# Editing a minibinder against a (2Fe-2S)-binding protein

The target is a (2Fe-2S)-binding protein: MNIEITINGKLIKREVPVNRRLLDFLRDDLGLKGTKYGCDQGECGACSIILNDKIVTSCIILMAQIPPDSTVLTIEGKDQILQLIQEKFKEFGAAQCGACTPGVIMAATSLLHLNPKANQEEIEEGLCGVLCRCTGYTKIYDAIKEAQKQL

The starting binder is: DKKEELLKRAVEAAKENYIKWYGKDEKKLKELEDKTKDQFEYFIKNVPEPSDDYLRAVGPISLQYFLAQEEGKPLSKEVRRENVKIVKKVVNN

Computed backbone of the complex, before any changes:
Amino acid sequence: MNIEITINGKLIKREVPVNRRLLDFLRDDLGLKGTKYGCDQGECGACSIILNDKIVTSCIILMAQIPPDSTVLTIEGKDQILQLIQEKFKEFGAAQCGACTPGVIMAATSLLHLNPKANQEEIEEGLCGVLCRCTGYTKIYDAIKEAQKQL
Amino acid sequence: DKKEELLKRAVEAAKENYIKWYGKDEKKLKELEDKTKDQFEYFIKNVPEPSDDYLRAVGPISLQYFLAQEEGKPLSKEVRRENVKIVKKVVNN
């Protein structure tokens, strides 16, 4: 099938198999390796990205399901909130596990785009599906709250 | 005809999946059905003869994506784990 999709602000036109997953398209066809595998056992949201301004799990989306003219933002992309969150995660040491950190960052980006004044409870709810046990939750929440102050 | 039968199967699969995880909500199930019909018109052009496994994957997973988006939250670990199994059958075939 022929696809036409905007990824990180760049229009991509490719022919792909009808059973190609969005995760595999990003990693293997485009070389965007920042989106991680993590779903063999359902442990975390490591493959989370933003599709059409909404947080999705790329390992369960087939390219054939994606409407024409769709947009994708990955951790490699340019976005004001994304870049701010990445900066604060680095500053606060919130990134200890390389596998799940990109998914957490993408979920936090989506959360703050939707609710830039999210309180502690709303932040916890927005991340509960993507957090893994290897990263300290306090540092993640502190980094997000610091990013909010600069919005 | 065959397209209409495939649509009915996609709608039923999506509804069963929704009820399993979120319970029976008639308003949401109607919304789900309408969105399934819209997605089906696009999807069937790309995949005119979907396998049973493909059909089971496209409807429920697309609609869980849309439903998760209405709440602004990622899917839960339990939902992700089960949906990955469904999608892997398509990828491995």

Every structure and outcome here is a computed estimate, not a measurement.

1. Q: Would I61T, P74L and K77R together be a step backward for this binder? A: Yes, predicted binding worsens. The binder docks differently, with Arg77 forming a salt bridge to target Glu125. Thr61 loses isoleucine's contact with target Ile60, and Leu74 loses proline's with target Ile55, Gly129 and Val130. The new charge pair may not repay that lost packing.

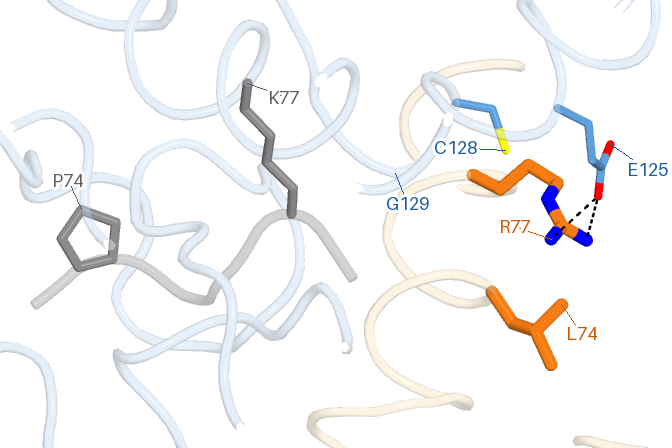
K77R and P74L near target Glu125, Cys128 and Gly129, with the old binder laid onto the new pose (old side chains gray, new orange, target blue). Here and below, any dashes link polar atoms that lie close in one sampled model; the discussion ignores those that don't recur across predictions.

2. Q: Which direction does affinity move with Y54I, P74I and R81L? A: Sharply downward, in the prediction, and no reliable docking emerges. Binder Tyr54 had hydrogen-bonded to the backbone of target Val18 and rested against Val18, Asn19 and Leu62. Isoleucine lacks both its ring and its hydroxyl, a plausible cost, though any of the edits could be responsible.

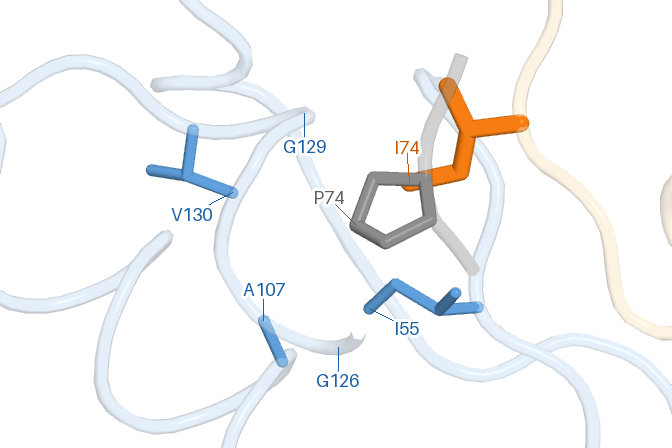
P74I with target Ile55, Gly129 and Val130.

3. Q: Does the I61T mutant hold the target more tightly? A: Seemingly not; its modelled grip loosens greatly, leaving its placement uncertain. In the starting design, binder Ile61 lies against target Ile60. The smaller, more polar threonine apparently cannot replace it in this sequence context.

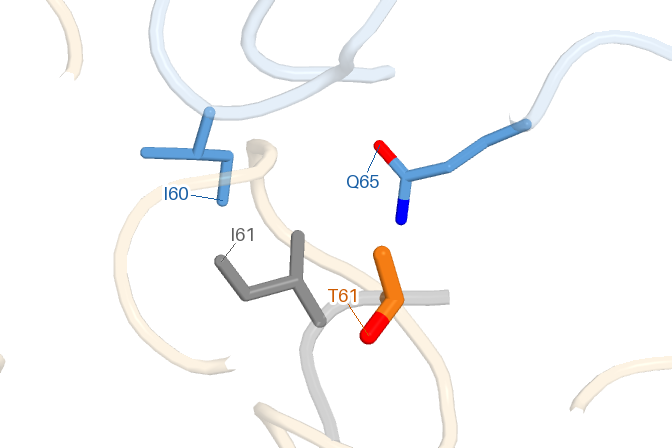
I61T laid onto the earlier pose, beside target Ile60 and Gln65.

4. Q: What is the net effect of F43M, A57G and N93S? A: A large predicted loss. Binder Met43 grazes target Ala64 as phenylalanine did, while Gly57 and Ser93 lose faint contacts with target Leu62 and Asn19, respectively. These small changes explain little, although glycine might destabilize the binder's third helix.

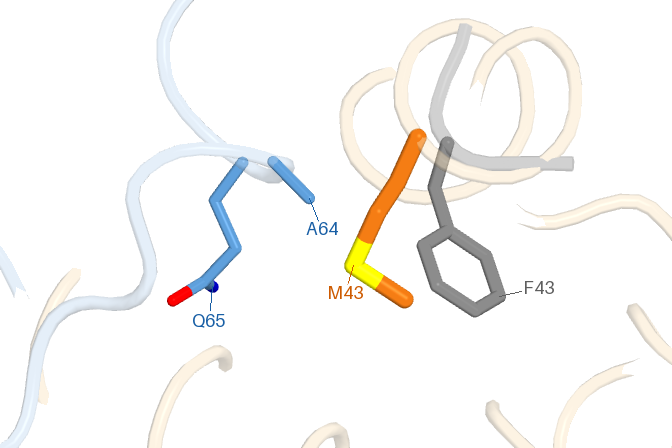
F43M beside target Ala64 and Gln65.

5. Q: Does combining E31K, I61T and K77R sacrifice binding strength? A: No, predicted strength improves, and this becomes the best design so far. Where isoleucine simply leaned on target Ile60, Thr61 hydrogen-bonds to that residue's backbone and to target Gln65, and also meets target Ile61. Binder Lys31 makes no lasting contact, and Arg77 only skims the target. Since I61T alone fares so poorly, threonine's value seems to depend on one or both accompanying edits.

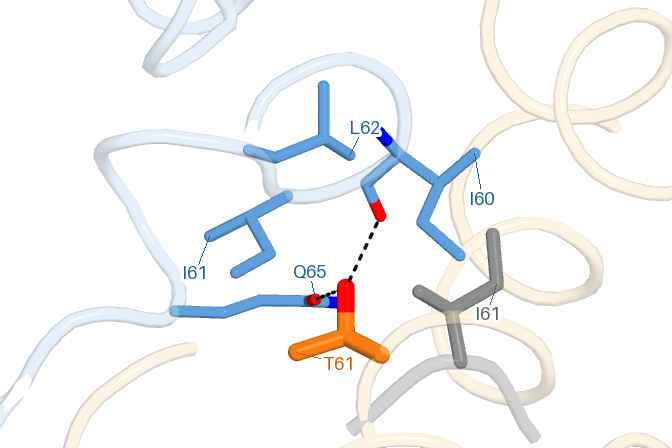
I61T among target Ile60, Ile61, Leu62 and Gln65.

6. Q: Does V58E make this a weaker binder? A: Yes, it is predicted to be far weaker, with no dependable bound arrangement. Val58, in the binder's third helix, had brushed target Gln65. Glutamate may put a charge where there is too little water and no countercharge.

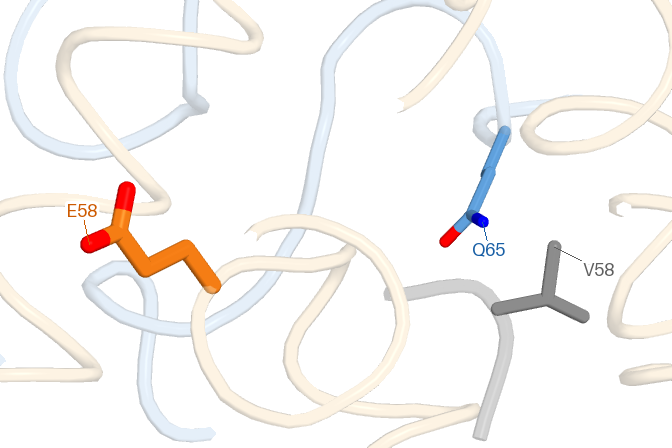
V58E laid onto the earlier pose, beside target Gln65.

7. Q: Would P74L with V79A be a step backward? A: No, a predicted step forward, and both are kept. In the binder's loop, Leu74 retains proline's contacts with target Ile55 and Gly129 and trades target Val130 for Val56 and Thr57, suggesting a better fit along that strand. Binder Ser62 and Tyr65 gain hydrogen bonds to target Gln65 and Asn52, respectively. Binder position 79 makes no lasting contact before or after, but its contribution cannot be separated out.

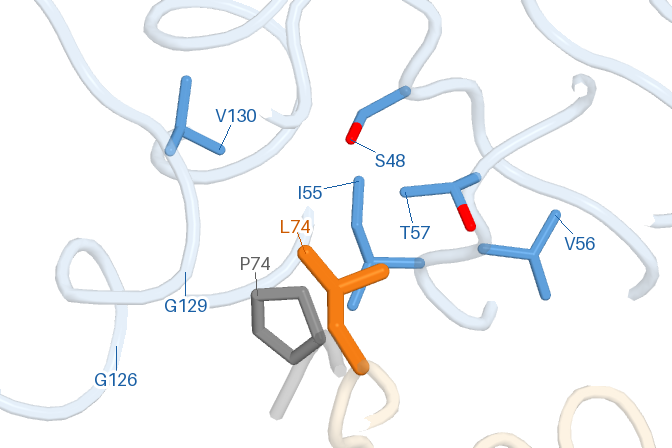
P74L with target Ile55, Val56, Thr57 and Gly129.

8. Q: Which way does affinity move with A68L? A: Steeply downward, as computed. Binder Ala68 lightly meets the target strand from Lys54 to Val56, whereas leucine presses against Lys54 and Val56. More contact need not help: the extra bulk may keep the helix from seating well.

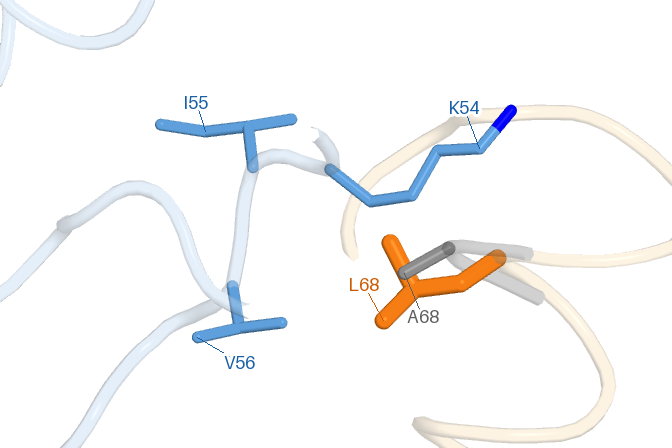
A68L beside target Lys54, Ile55 and Val56.

9. Q: Does the mutant with V58Q, A68I and R77D hold on more tightly? A: Seemingly not; its predicted grip is much looser. The binder shifts, Gln58 loses valine's contacts with target Gln65, and Asp77 loses arginine's with target Leu131. Binder Tyr54 also stops packing against target Val18 and Asn19. Charge reversal near target Glu43 could contribute, as could bulk at binder position 68.

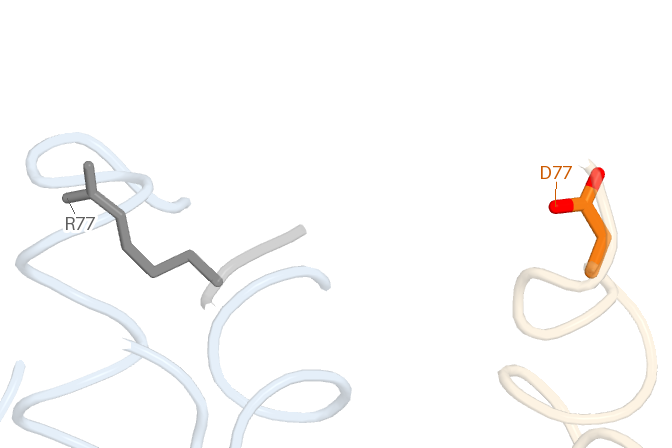
R77D, with the old binder laid onto the new pose and no target residue close enough to draw.

10. Q: What is the net effect of making P60A in the best design so far? A: A net gain in predicted binding, so the edit stays. Like proline, binder Ala60 only grazes target Ile60. Elsewhere, binder Arg77 gains a hydrogen bond to the backbone of target Glu43, while binder Asn83 and Val87 settle against target Ile60 and Arg21, respectively. Alanine restores the backbone NH that proline lacks, so a more regular third helix may help indirectly.

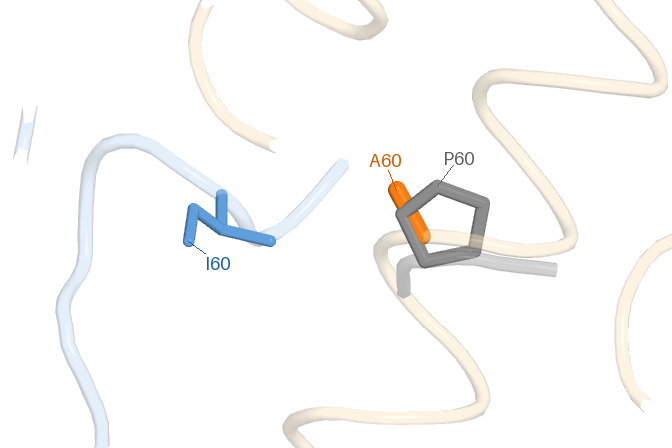
P60A beside target Ile60.

11. Q: Do N46L, T61N and V84Y sacrifice binding strength? A: Yes, a great deal in the prediction. Binder Leu46 adds contact with target Ala64, and Tyr84 adds hydrogen bonds to target Asp40. However, Asn61 lacks threonine's bonds to the backbone of target Ile60 and Leu62, and binder Gln69 and Arg77 also lose bonds to the target's backbone. Those losses may outweigh the additions.

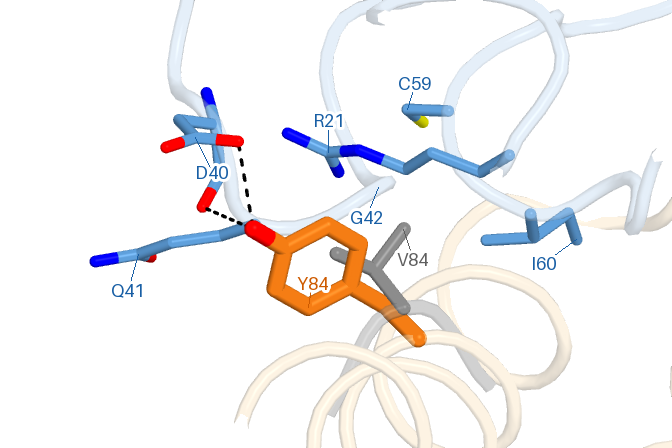
V84Y among target Asp40, Gln41, Gly42, Cys59 and Ile60.

12. Q: Do F43Y and A57F make this a weaker binder? A: Yes, much weaker, as modelled. Binder residue 43 moves from target Ala64 to Gln65, and Phe57 lies against target Ile60, Leu62 and Gln65, where alanine made only slight contact. Meanwhile, binder Tyr54 loses its hold on target Val18, perhaps because the larger side chains displace it.

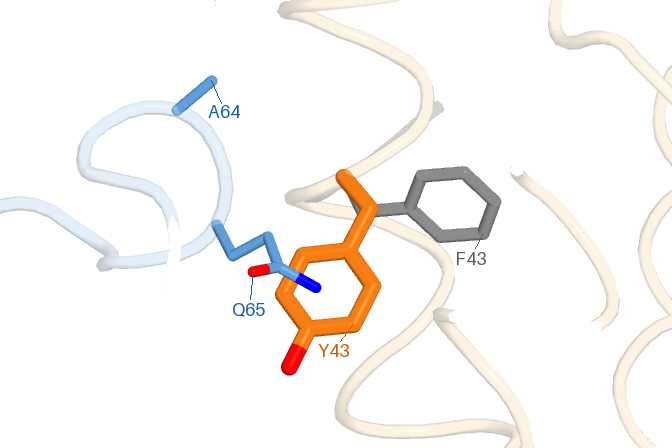
F43Y near target Ala64 and Gln65, with the old binder laid onto the new pose.

13. Q: Would A68G be a step backward? A: No, the prediction is more like standing still, and Ala68 stays. Glycine still skims target Lys54 and Ile55, and binder Gln64 gains contact with target Ile60. Set beside A68L, this suggests that smallness matters more here than packing.

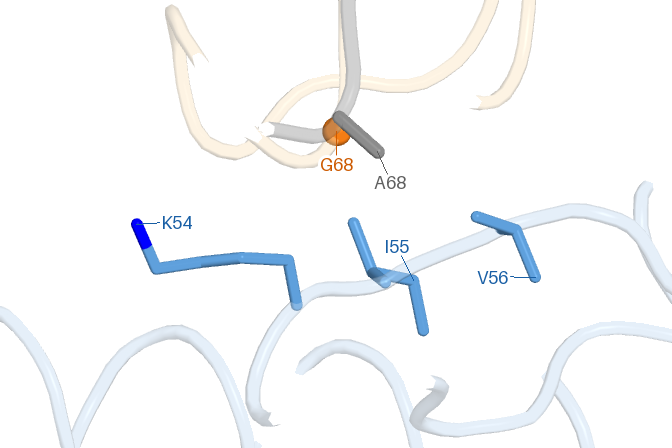
A68G beside target Lys54, Ile55 and Val56.

14. Q: Which direction does affinity take with Q64L and V91H? A: Far downward, by the prediction. Binder His91 gains hydrogen bonds to target Asn19 and Asp24. Leu64 touches more of the target than glutamine did but gives up the hydrogen bond to target Thr57, and binder Gln69 loses its bond to target Asn52. These lost polar contacts may matter, though neither edit is tested alone.

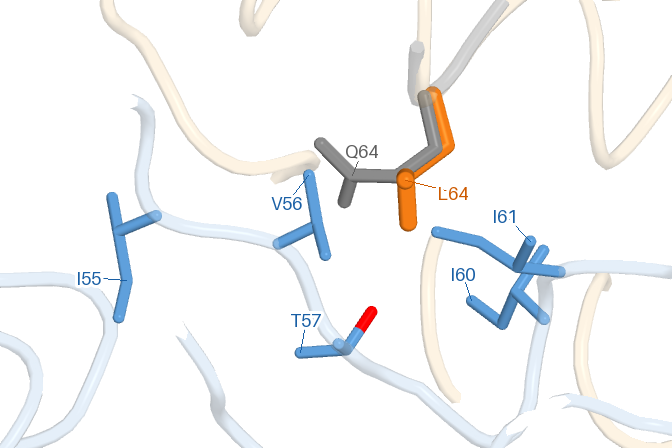
Q64L among target Val56, Thr57, Ile60 and Ile61.

15. Q: Does the N46H mutant hold the target more tightly? A: Seemingly not; its computed grip stays similar, and Asn46 is retained. Both side chains rest against target Met1 from the binder's second helix, so the ring appears to add little.

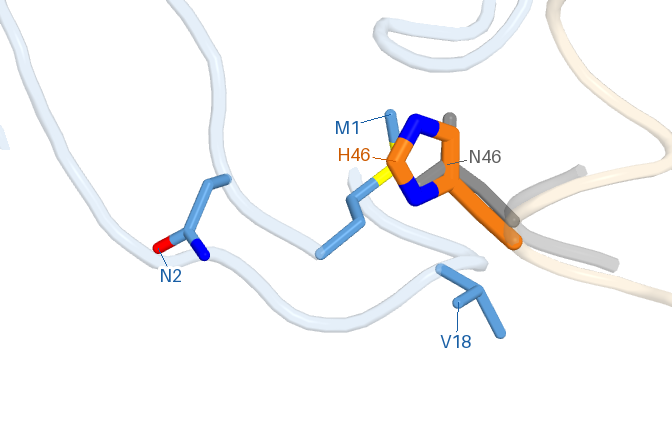
N46H near target Met1, Asn2 and Val18.

16. Q: What is the net effect of L75W and R81K? A: A large loss in expected binding. Binder Trp75 meets target Ile60 more fully than leucine did, but Lys81 loses arginine's salt bridge to target Glu43, and binder Arg77 loses its bond to that residue's backbone. Lysine may lack the necessary geometry despite its charge, or tryptophan may disturb the neighboring helix.

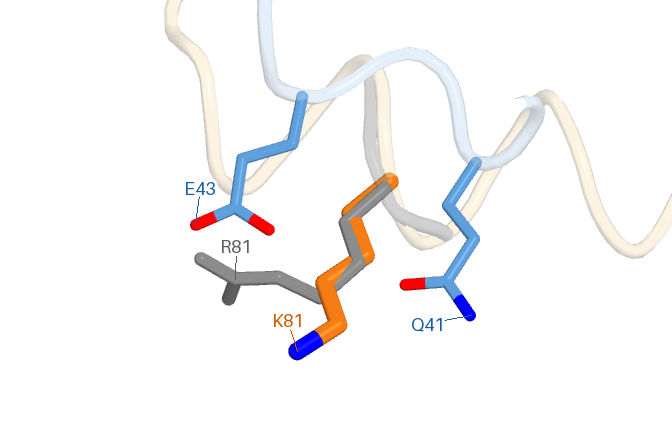
R81K near target Gln41 and Glu43.

The best design overall is mutant 10, which carries E31K, P60A, I61T, P74L, K77R and V79A. It has a confidently modelled interface and is predicted to bind far better than the start.

Its sequence is: DKKEELLKRAVEAAKENYIKWYGKDEKKLKKLEDKTKDQFEYFIKNVPEPSDDYLRAVGATSLQYFLAQEEGKLLSREARRENVKIVKKVVNN

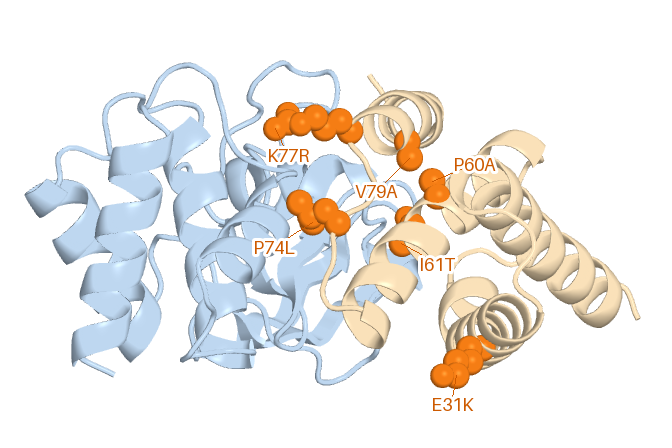
The final complex, with the target pale blue, the binder pale orange and side chains that differ from the start as orange spheres.

What does this target want from a binder? In the third helix, the predictions favor an aromatic Tyr54 against target Val18, and polar Thr61 and Gln64 bonding to the target's Ile60 backbone and Thr57, respectively. They prefer alanine to proline at binder position 60, and a small residue at 68. Hydrophobic Leu74 then covers the target's strand from Ile55 to Thr57. In the fourth helix, positively charged Arg77, Arg80, Arg81 and Lys88 engage the target's acidic loop from Asp40 to Glu43, while binder Val84 and Val87 cover target Ile60.

The predictions disfavor glutamate at binder position 58, bulk at 68, and combinations that add packing while breaking existing polar contacts. They also favor judging edits in context: Thr61, Leu74 and Arg77 together set the starting design back, yet all belong to the best one.